# Fitting an antibody to a helical face of a Pontibacter LuxR family regulator

This site posed a problem of mixed chemistry. Across a largely helical surface, aromatic rings and small nonpolar side chains lay among charged residues and loops with exposed backbone. A binder had to cover the greasy parts while finding partners for any polar groups it took out of water.

The target was a LuxR family transcriptional regulator from Pontibacter, or possibly one domain of it: MTFFMKANLQILSWRECSMIAYLADGYTNKQIGEKFNLSEDDVQEYLQKMMKKKGFNHSYQLISWAYLDGVLK

The starting binder was an antibody Fv: VH: QVQLVQSGAEVKKPGASVKVSCKASGYTFTDYFISWVRQAPGQGIEWMGWILPGRGHTNYAQKVQGRVTMTTDRSTSTAYMDLRSLRSDDTAVYYCARDEYDSGPDGSGIYPLGVWGQGTTVTVSS VL: DVVMTQSPLSLPVTLGQPASISCRSSQSLLDDDGNNLLNWFQQRPGQSPRRLIYKASTRASGVPDRFSGSGSGTDFTLKISRVEAEDVGFYYCMQGLWLPLTFGGGTKVEIK

Computed backbone of the complex, before any changes:
């Protein structure tokens, strides 16, 4: 469920939502990387870009945000 | 060989609920998202949401939010889609679909909706 | 939501002749890695959809080489170089970059 009606900033990529769900299920960056053919460092960079967009300092804030905003249930 | 085998056709009255099952085989069930997709007669295809087996994280499409629950049973490798408060415009063929590996030369990964179940016809009529 | 627009809605073709289907998205489907996350599905009468093309131009396993995909950004095309009787059915594009996943309205291919 999307709570915000902002232009393209509300649209989440399939990859972004998938990565957050894998994190919430306990997958490591290495395991996520294996699924997307990305290095562990690339996954961390991807997650850091998401955190920066939201003003977060840690990945657990992405997970918390996802549940509060209705991206995950 | 990856297979998704769905439950049989259902006929329901308005206001009822339907629960469609999707038994997965040929892979590690918890590794991949299962999406639910429907196709109404004379209409296009609509993505309803997805679930990651394991702890059961879900995302639901806005149009069905509040009426749908997607679950899994890890012991039987089966995904379920429960749609409540049925209306006549919920008449459709319902599919489960799994993400698919691609191992192409450009460095591969998973992509959505690569493997499909056979479909389950749900008819909602008074 | 990303709107996917297909044309034509109905495409009668002569056996052995080429066919072309257009798909346009309301947003760019180019991801951060330079891939266009556009898929083409075929649905034969009475069957579930099967993926023909992913990443705009990559054929899925087992798909004959008479099927090809092209395009970038927002404009995409599926081509069948020589239509065969088994190609009758509906064809759908789908964008796989953004949630929710969204499909084009479909194109019915039939032999005239």
């Amino acid at each position: 469920m999307t709570f915000f009606m902002k232009a393209n900033l509300q649209i989440l990529s399939w990859r972004e939502c998938s990565m957050i769900a894998y994190l919430a299920d306990g997958y490591t960056n290495k395991q996520i990387g294996e699924k997307f053919n990305l290095s562990e460092d690339d996954v961390q960079e991807y997650l850091q870009k998401m955190m920066k967009k939201k003003g977060f300092n840690h990945s657990y804030q992405l997970i918390s945000w996802a549940y509060l905003d209705g991206v995950l249930k | 060989q990856v297979q998704l085998v769905q439950s049989g056709a259902e006929v329901k009255k308005p206001g009822a609920s339907v629960k469609v099952s999707c038994k997965a085989s040929g892979y590690t069930f918890t590794d991949y998202f299962i999406s639910w997709v429907r196709q109404a007669p004379g209409q296009g295809i609509e993505w309803m949401g997805w679930i990651l087996p394991g702890r059961g994280h879900t995302n639901y499409a806005q149009k069905v939010q509040g009426r749908v629950t997607m679950t899994t049973d890890r012991s039987t490798s089966t995904a379920y889609m429960d749609l409540r408060s049925l209306r006549s415009d919920d008449t459709a063929v319902y599919y489960c679909a799994r993400d698919e590996y691609d191992s192409g030369p450009d460095g591969s990964g998973i992509y959505p909706l690569g493997v499909w179940g056979q479909g389950t016809t749900v008819t909602v009529s008074s | 939501d990303v709107v996917m627009t297909q044309s034509p809605l109905s495409l009668p073709v002569t056996l052995g002749q080429p066919a072309s289907i257009s798909c346009r998205s309301s947003q760019s489907l180019l991801d951060d890695d330079g891939n266009n996350l556009l898929n083409w599905f075929q649905q034969r009468p009475g069957q579930s959809p099967r993926r023909l093309i992913y990443k705009a131009s990559t054929r899925a396993s087992g798909v004959p080489d008479r099927f090809s995909g092209s395009g970038s950004g927002t404009d995409f095309t599926l081509k069948i170089s020589r239509v065969e009787a088994e190609d009758v059915g509906f064809y759908y594009c789908m964008q796989g970059l953004w949630l929710p996943l969204t499909f084009g309205g479909g194109t019915k291919v039939e032999i005239k």

All structures and outcomes here were computed, and none was confirmed by experiment. HC and LC mark the binder's heavy and light chains, and residues without either label belong to the target. Numbering is sequential along each chain.

In the starting model, HC Phe33, HC Trp50 and HC Leu52 gathered around Ala21, while CDR-H2 also reached Asp25 and the target's C-terminus. CDR-L3 ran alongside the stretch from Ile11 to Trp14. Each step was compared with the parent, meaning the best design up to that point.

## Step 1: LC Leu99Tyr

Computationally, the binder carrying LC Leu99Tyr bound less favorably than the parent. This CDR-L3 leucine had rested against Trp14 and Cys17 and shared a backbone hydrogen bond with Leu12. The variant could not be placed reliably, so crowding by the larger ring was only a plausible explanation. Leucine stayed.

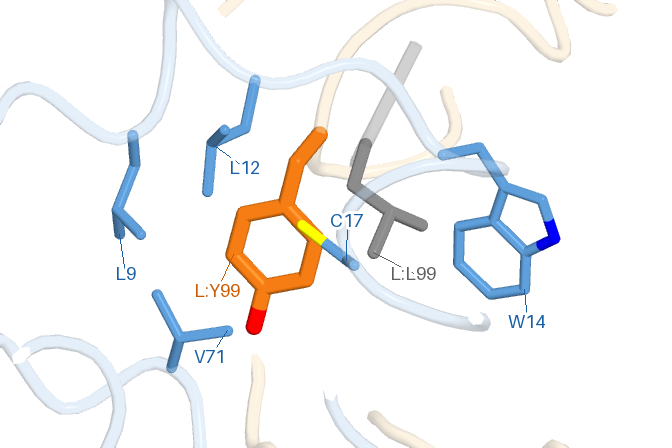
LC Leu99Tyr, with the old side chain in gray, the new one in orange, and target residues including Leu12, Trp14 and Cys17 in blue. Throughout, dashed lines are the polar contacts of just the one model drawn; the discussion ignores those that don't recur across predictions.

## Step 2: LC Asp33Pro

With LC Asp33Pro, the binder was predicted to hold the target about as firmly as before. A salt bridge from CDR-L1 to Arg15 gave way to glancing contact with Arg15 and Tyr46, and HC Ile110 came off Phe36. The bridge perhaps contributed little, as is common when water competes for the charges. The edit was not kept.

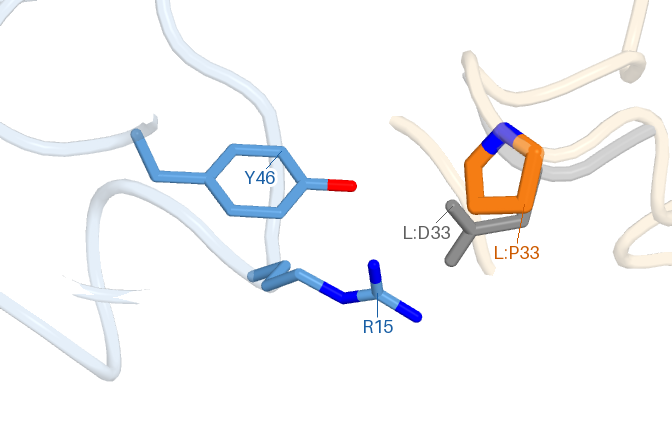
LC Asp33Pro beside target Arg15 and Tyr46.

## Step 3: HC His57Asn

The HC His57Asn variant was expected to bind on par with the parent. In CDR-H2, histidine had lain against Ala21, Ala24, Asp25 and Tyr67, hydrogen bonding to Tyr67 and the backbone of Ala24 and Asp25. Asparagine kept the Tyr67 bond and leaned on Tyr67 and Leu72, suggesting that the bonds to backbone were dispensable. The parent stood.

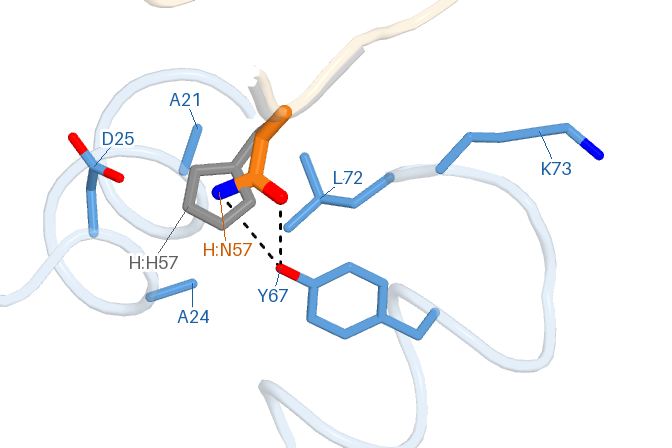
HC His57Asn among target Ala24, Asp25, Tyr67 and Leu72.

## Step 4: HC His57Trp

In the calculation, the binder carrying HC His57Trp bound comparably to the parent. The indole spread over Ala24, Asp25, Tyr67, Leu72 and Lys73 but made none of histidine's hydrogen bonds. A bond from HC Thr58 to the Lys73 backbone also went, as did that between LC Leu99 and Leu12. Broader packing may have offset these losses. Histidine was retained.

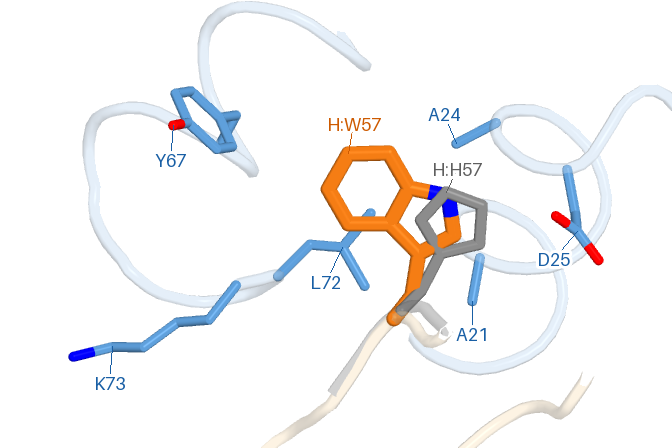
HC His57Trp among target Asp25, Tyr67, Leu72 and Lys73.

## Step 5: HC Ile110Trp

With HC Ile110Trp, the modelled grip was essentially unchanged. This CDR-H3 isoleucine had contacted Lys35 and Phe36, with a main-chain hydrogen bond to Lys35. Tryptophan kept the packing and reached Trp14 but lost the bond, apparently an even trade. It was not carried forward.

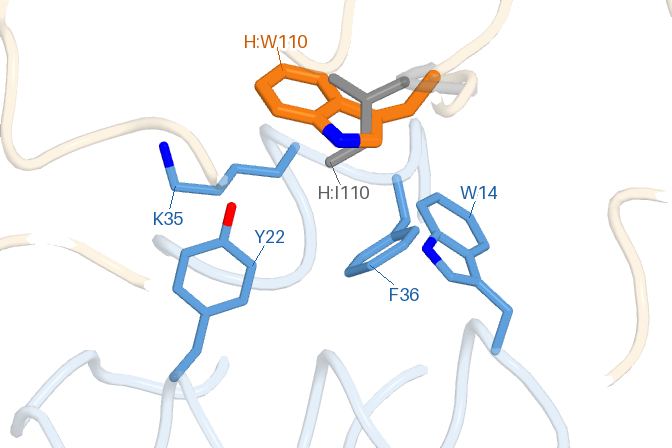
HC Ile110Trp with target Trp14, Tyr22, Lys35 and Phe36.

## Step 6: HC Tyr32Phe

The HC Tyr32Phe variant was predicted to bind about as well as the parent. Either ring at this CDR-H1 position only grazed Tyr22, so the hydroxyl seemed to do little for the interface. Tyrosine remained.

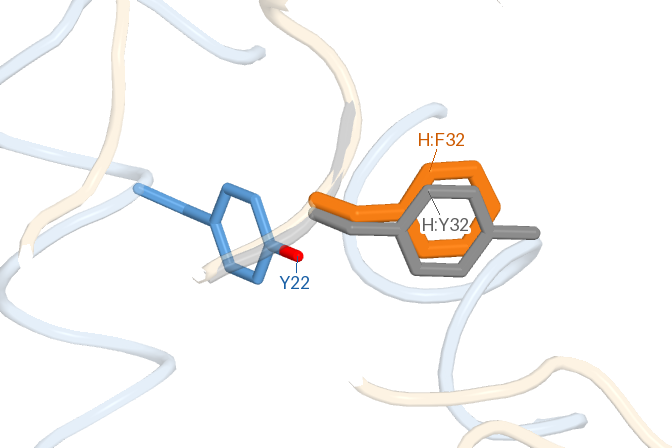
HC Tyr32Phe near target Tyr22.

## Step 7: HC Phe33Tyr and HC Ile110Leu

Computationally, the binder carrying HC Phe33Tyr and HC Ile110Leu compared unfavorably with the parent. The CDR-H1 phenylalanine had covered Ser18, Ala21 and Tyr22, and the isoleucine had met Lys35 and Phe36. No trustworthy arrangement emerged for the variant. Burying an unpartnered hydroxyl could have been costly, but neither edit was tested alone, so neither could be blamed. Both were dropped.

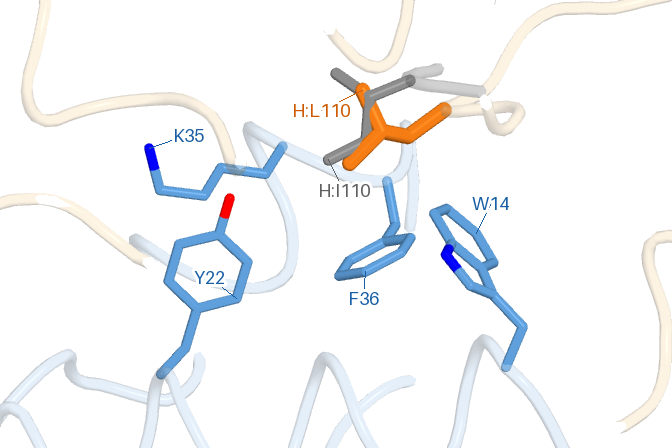
HC Ile110Leu with target Trp14, Tyr22, Lys35 and Phe36.

## Step 8: HC Ile110Pro

With HC Ile110Pro, the binder held the target about as firmly in the model. Proline, which has no amide hydrogen, kept the Phe36 contact but neither bonded to Lys35 nor lay against it. As with tryptophan, the main-chain bond appeared expendable. The parent was unchanged.

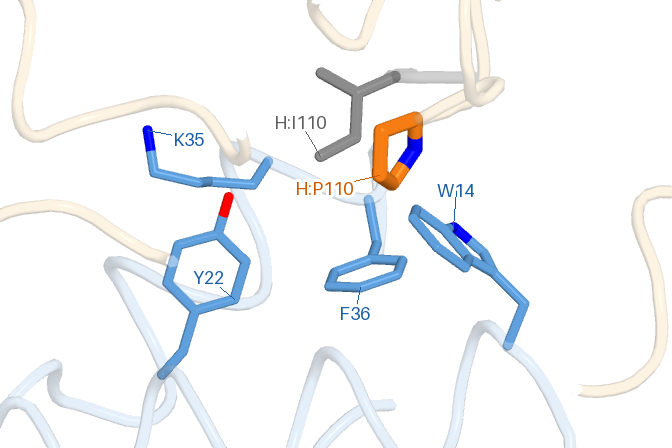
HC Ile110Pro with target Trp14, Tyr22, Lys35 and Phe36.

## Step 9: LC Leu97Val

The LC Leu97Val variant was expected to roughly match the parent in binding. This CDR-L3 position met Trp14 backbone to backbone, a hydrogen bond that valine preserved, although the one between LC Leu99 and Leu12 was lost. The edit was set aside.

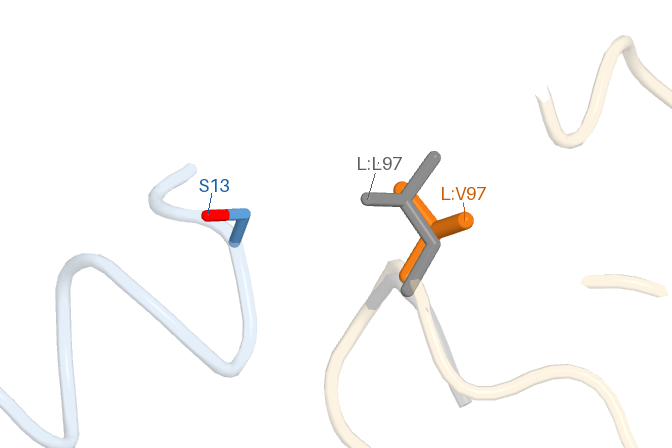
LC Leu97Val beside target Ser13.

## Step 10: HC Glu100Ile and LC Leu97Arg

In the calculation, the binder carrying HC Glu100Ile and LC Leu97Arg bound more favorably than the parent. HC position 100, in CDR-H3, had no persistent target contact before or after, and the arginine simply kept the backbone bond to Trp14. The contacts therefore did not explain the gain, and neither edit could take sole credit. The double variant became the parent.

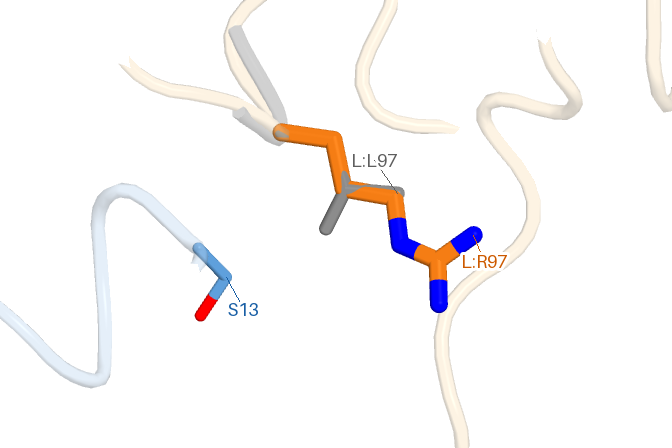
LC Leu97Arg beside target Ser13.

## Step 11: LC Arg97Glu

With LC Arg97Glu, the binder was predicted to hold on about as firmly as its new parent. The backbone bond to Trp14 survived, though LC Leu99 slipped off that residue. Tolerance of a charge reversal argued that the preceding gain did not depend on a positive charge here. Arginine stayed.

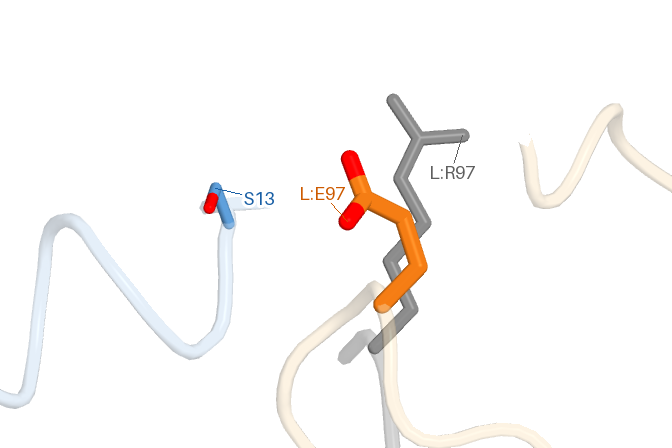
LC Arg97Glu beside target Ser13.

## Step 12: HC Gly54Leu

The HC Gly54Leu variant was expected to bind far more weakly than the parent. Glycine had only brushed Asp25, and the variant's placement was too uncertain to interpret. Glycine allows tight turns and close approaches, so leucine may have distorted CDR-H2, where HC Leu52 and HC Arg55 both engaged Asp25. The edit was discarded.

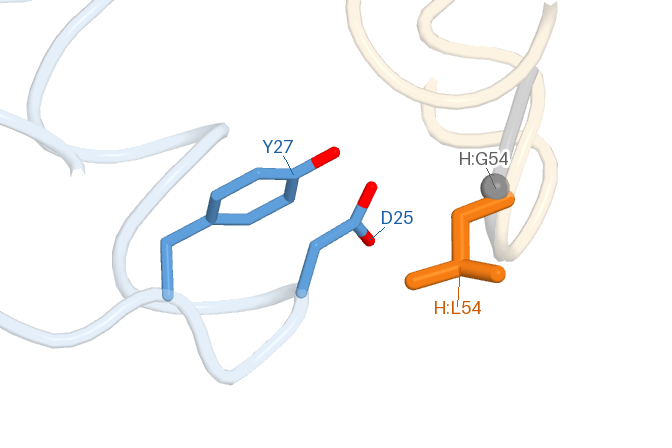
HC Gly54Leu near target Asp25 and Tyr27.

## Step 13: HC Tyr32Phe

Computationally, HC Tyr32Phe, now made in the double variant, left binding comparable to the parent's. Both rings again merely skimmed Tyr22, consistent with a peripheral role, and tyrosine was kept.

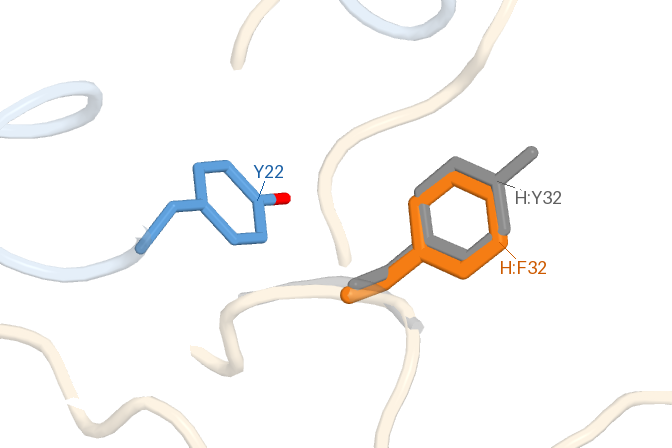
HC Tyr32Phe alongside target Tyr22.

## Step 14: LC Leu101Gln

With LC Leu101Gln, the modelled binder held the target more firmly. Glutamine lay against Trp14 just as this CDR-L3 leucine had, and the contacts changed in CDR-H3 instead. HC Tyr101 left Lys35 and settled against Trp14, Arg15 and Phe36, while HC Ile110 lost its packing and backbone bond with Lys35. The benefit may thus have come indirectly, through better seating of the heavy-chain ring. This variant became the parent.

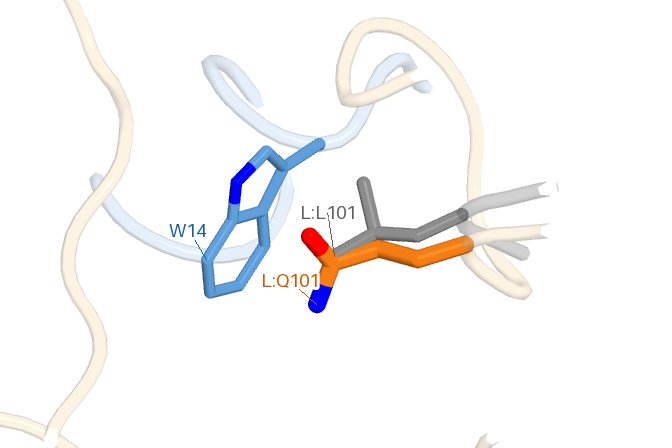
LC Leu101Gln beside target Trp14.

## Step 15: LC Gln101Ser

The LC Gln101Ser variant was predicted to bind more strongly than the parent. Where glutamine had only rested against Trp14, serine formed a hydrogen bond to it. Elsewhere, the HC Asp31 backbone lost its bond to Lys35. A short hydroxyl side chain plausibly supplied a partner for the indole NH without crowding the ring. The edit was kept.

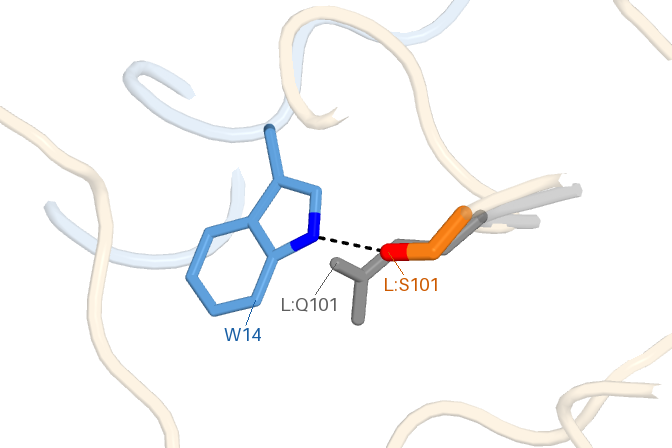
LC Gln101Ser beside target Trp14.

## HC Glu100Ile, LC Leu97Arg and LC Leu101Ser together

The design from step 15 was the best overall, with far better predicted binding than the start and a confidently modelled interface.

Its sequence was: VH: QVQLVQSGAEVKKPGASVKVSCKASGYTFTDYFISWVRQAPGQGIEWMGWILPGRGHTNYAQKVQGRVTMTTDRSTSTAYMDLRSLRSDDTAVYYCARDIYDSGPDGSGIYPLGVWGQGTTVTVSS VL: DVVMTQSPLSLPVTLGQPASISCRSSQSLLDDDGNNLLNWFQQRPGQSPRRLIYKASTRASGVPDRFSGSGSGTDFTLKISRVEAEDVGFYYCMQGRWLPSTFGGGTKVEIK

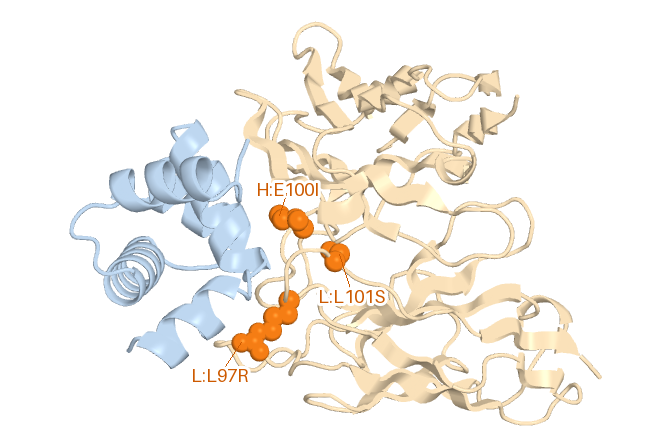
The whole final complex, with the target in pale blue, the binder in pale orange, and the side chains changed by HC Glu100Ile, LC Leu97Arg and LC Leu101Ser as orange spheres.

## What this target wants from a binder

The predictions favored enclosing Trp14 in mostly aromatic and aliphatic side chains, including HC Phe33, HC Trp50, HC Tyr101 and LC Leu99, with a small hydrogen-bonding partner at LC position 101. There, serine outdid glutamine, which outdid leucine. They also favored HC Ile100 and LC Arg97 as a pair, for reasons that remained unclear.

The best model kept a nonpolar cover over Ala21, formed by HC Phe33, HC Trp50 and HC Leu52, and backbone pairing from CDR-L3 to Leu12 and Trp14 and from HC Thr58 to Lys73. Acidic side chains met the basic ones, LC Asp31 and LC Asp33 at Arg15 and HC Asp31 at Lys35, although most of these contacts were never tested individually.

HC positions 32, 57 and 110 and LC positions 33 and 97 accepted the single edits tried without clear predicted gain or loss. The changes to avoid were tyrosine at LC position 99, the combination of HC Phe33Tyr with HC Ile110Leu, and above all leucine in place of HC Gly54, where the predictions favored glycine despite its scant contact with the target.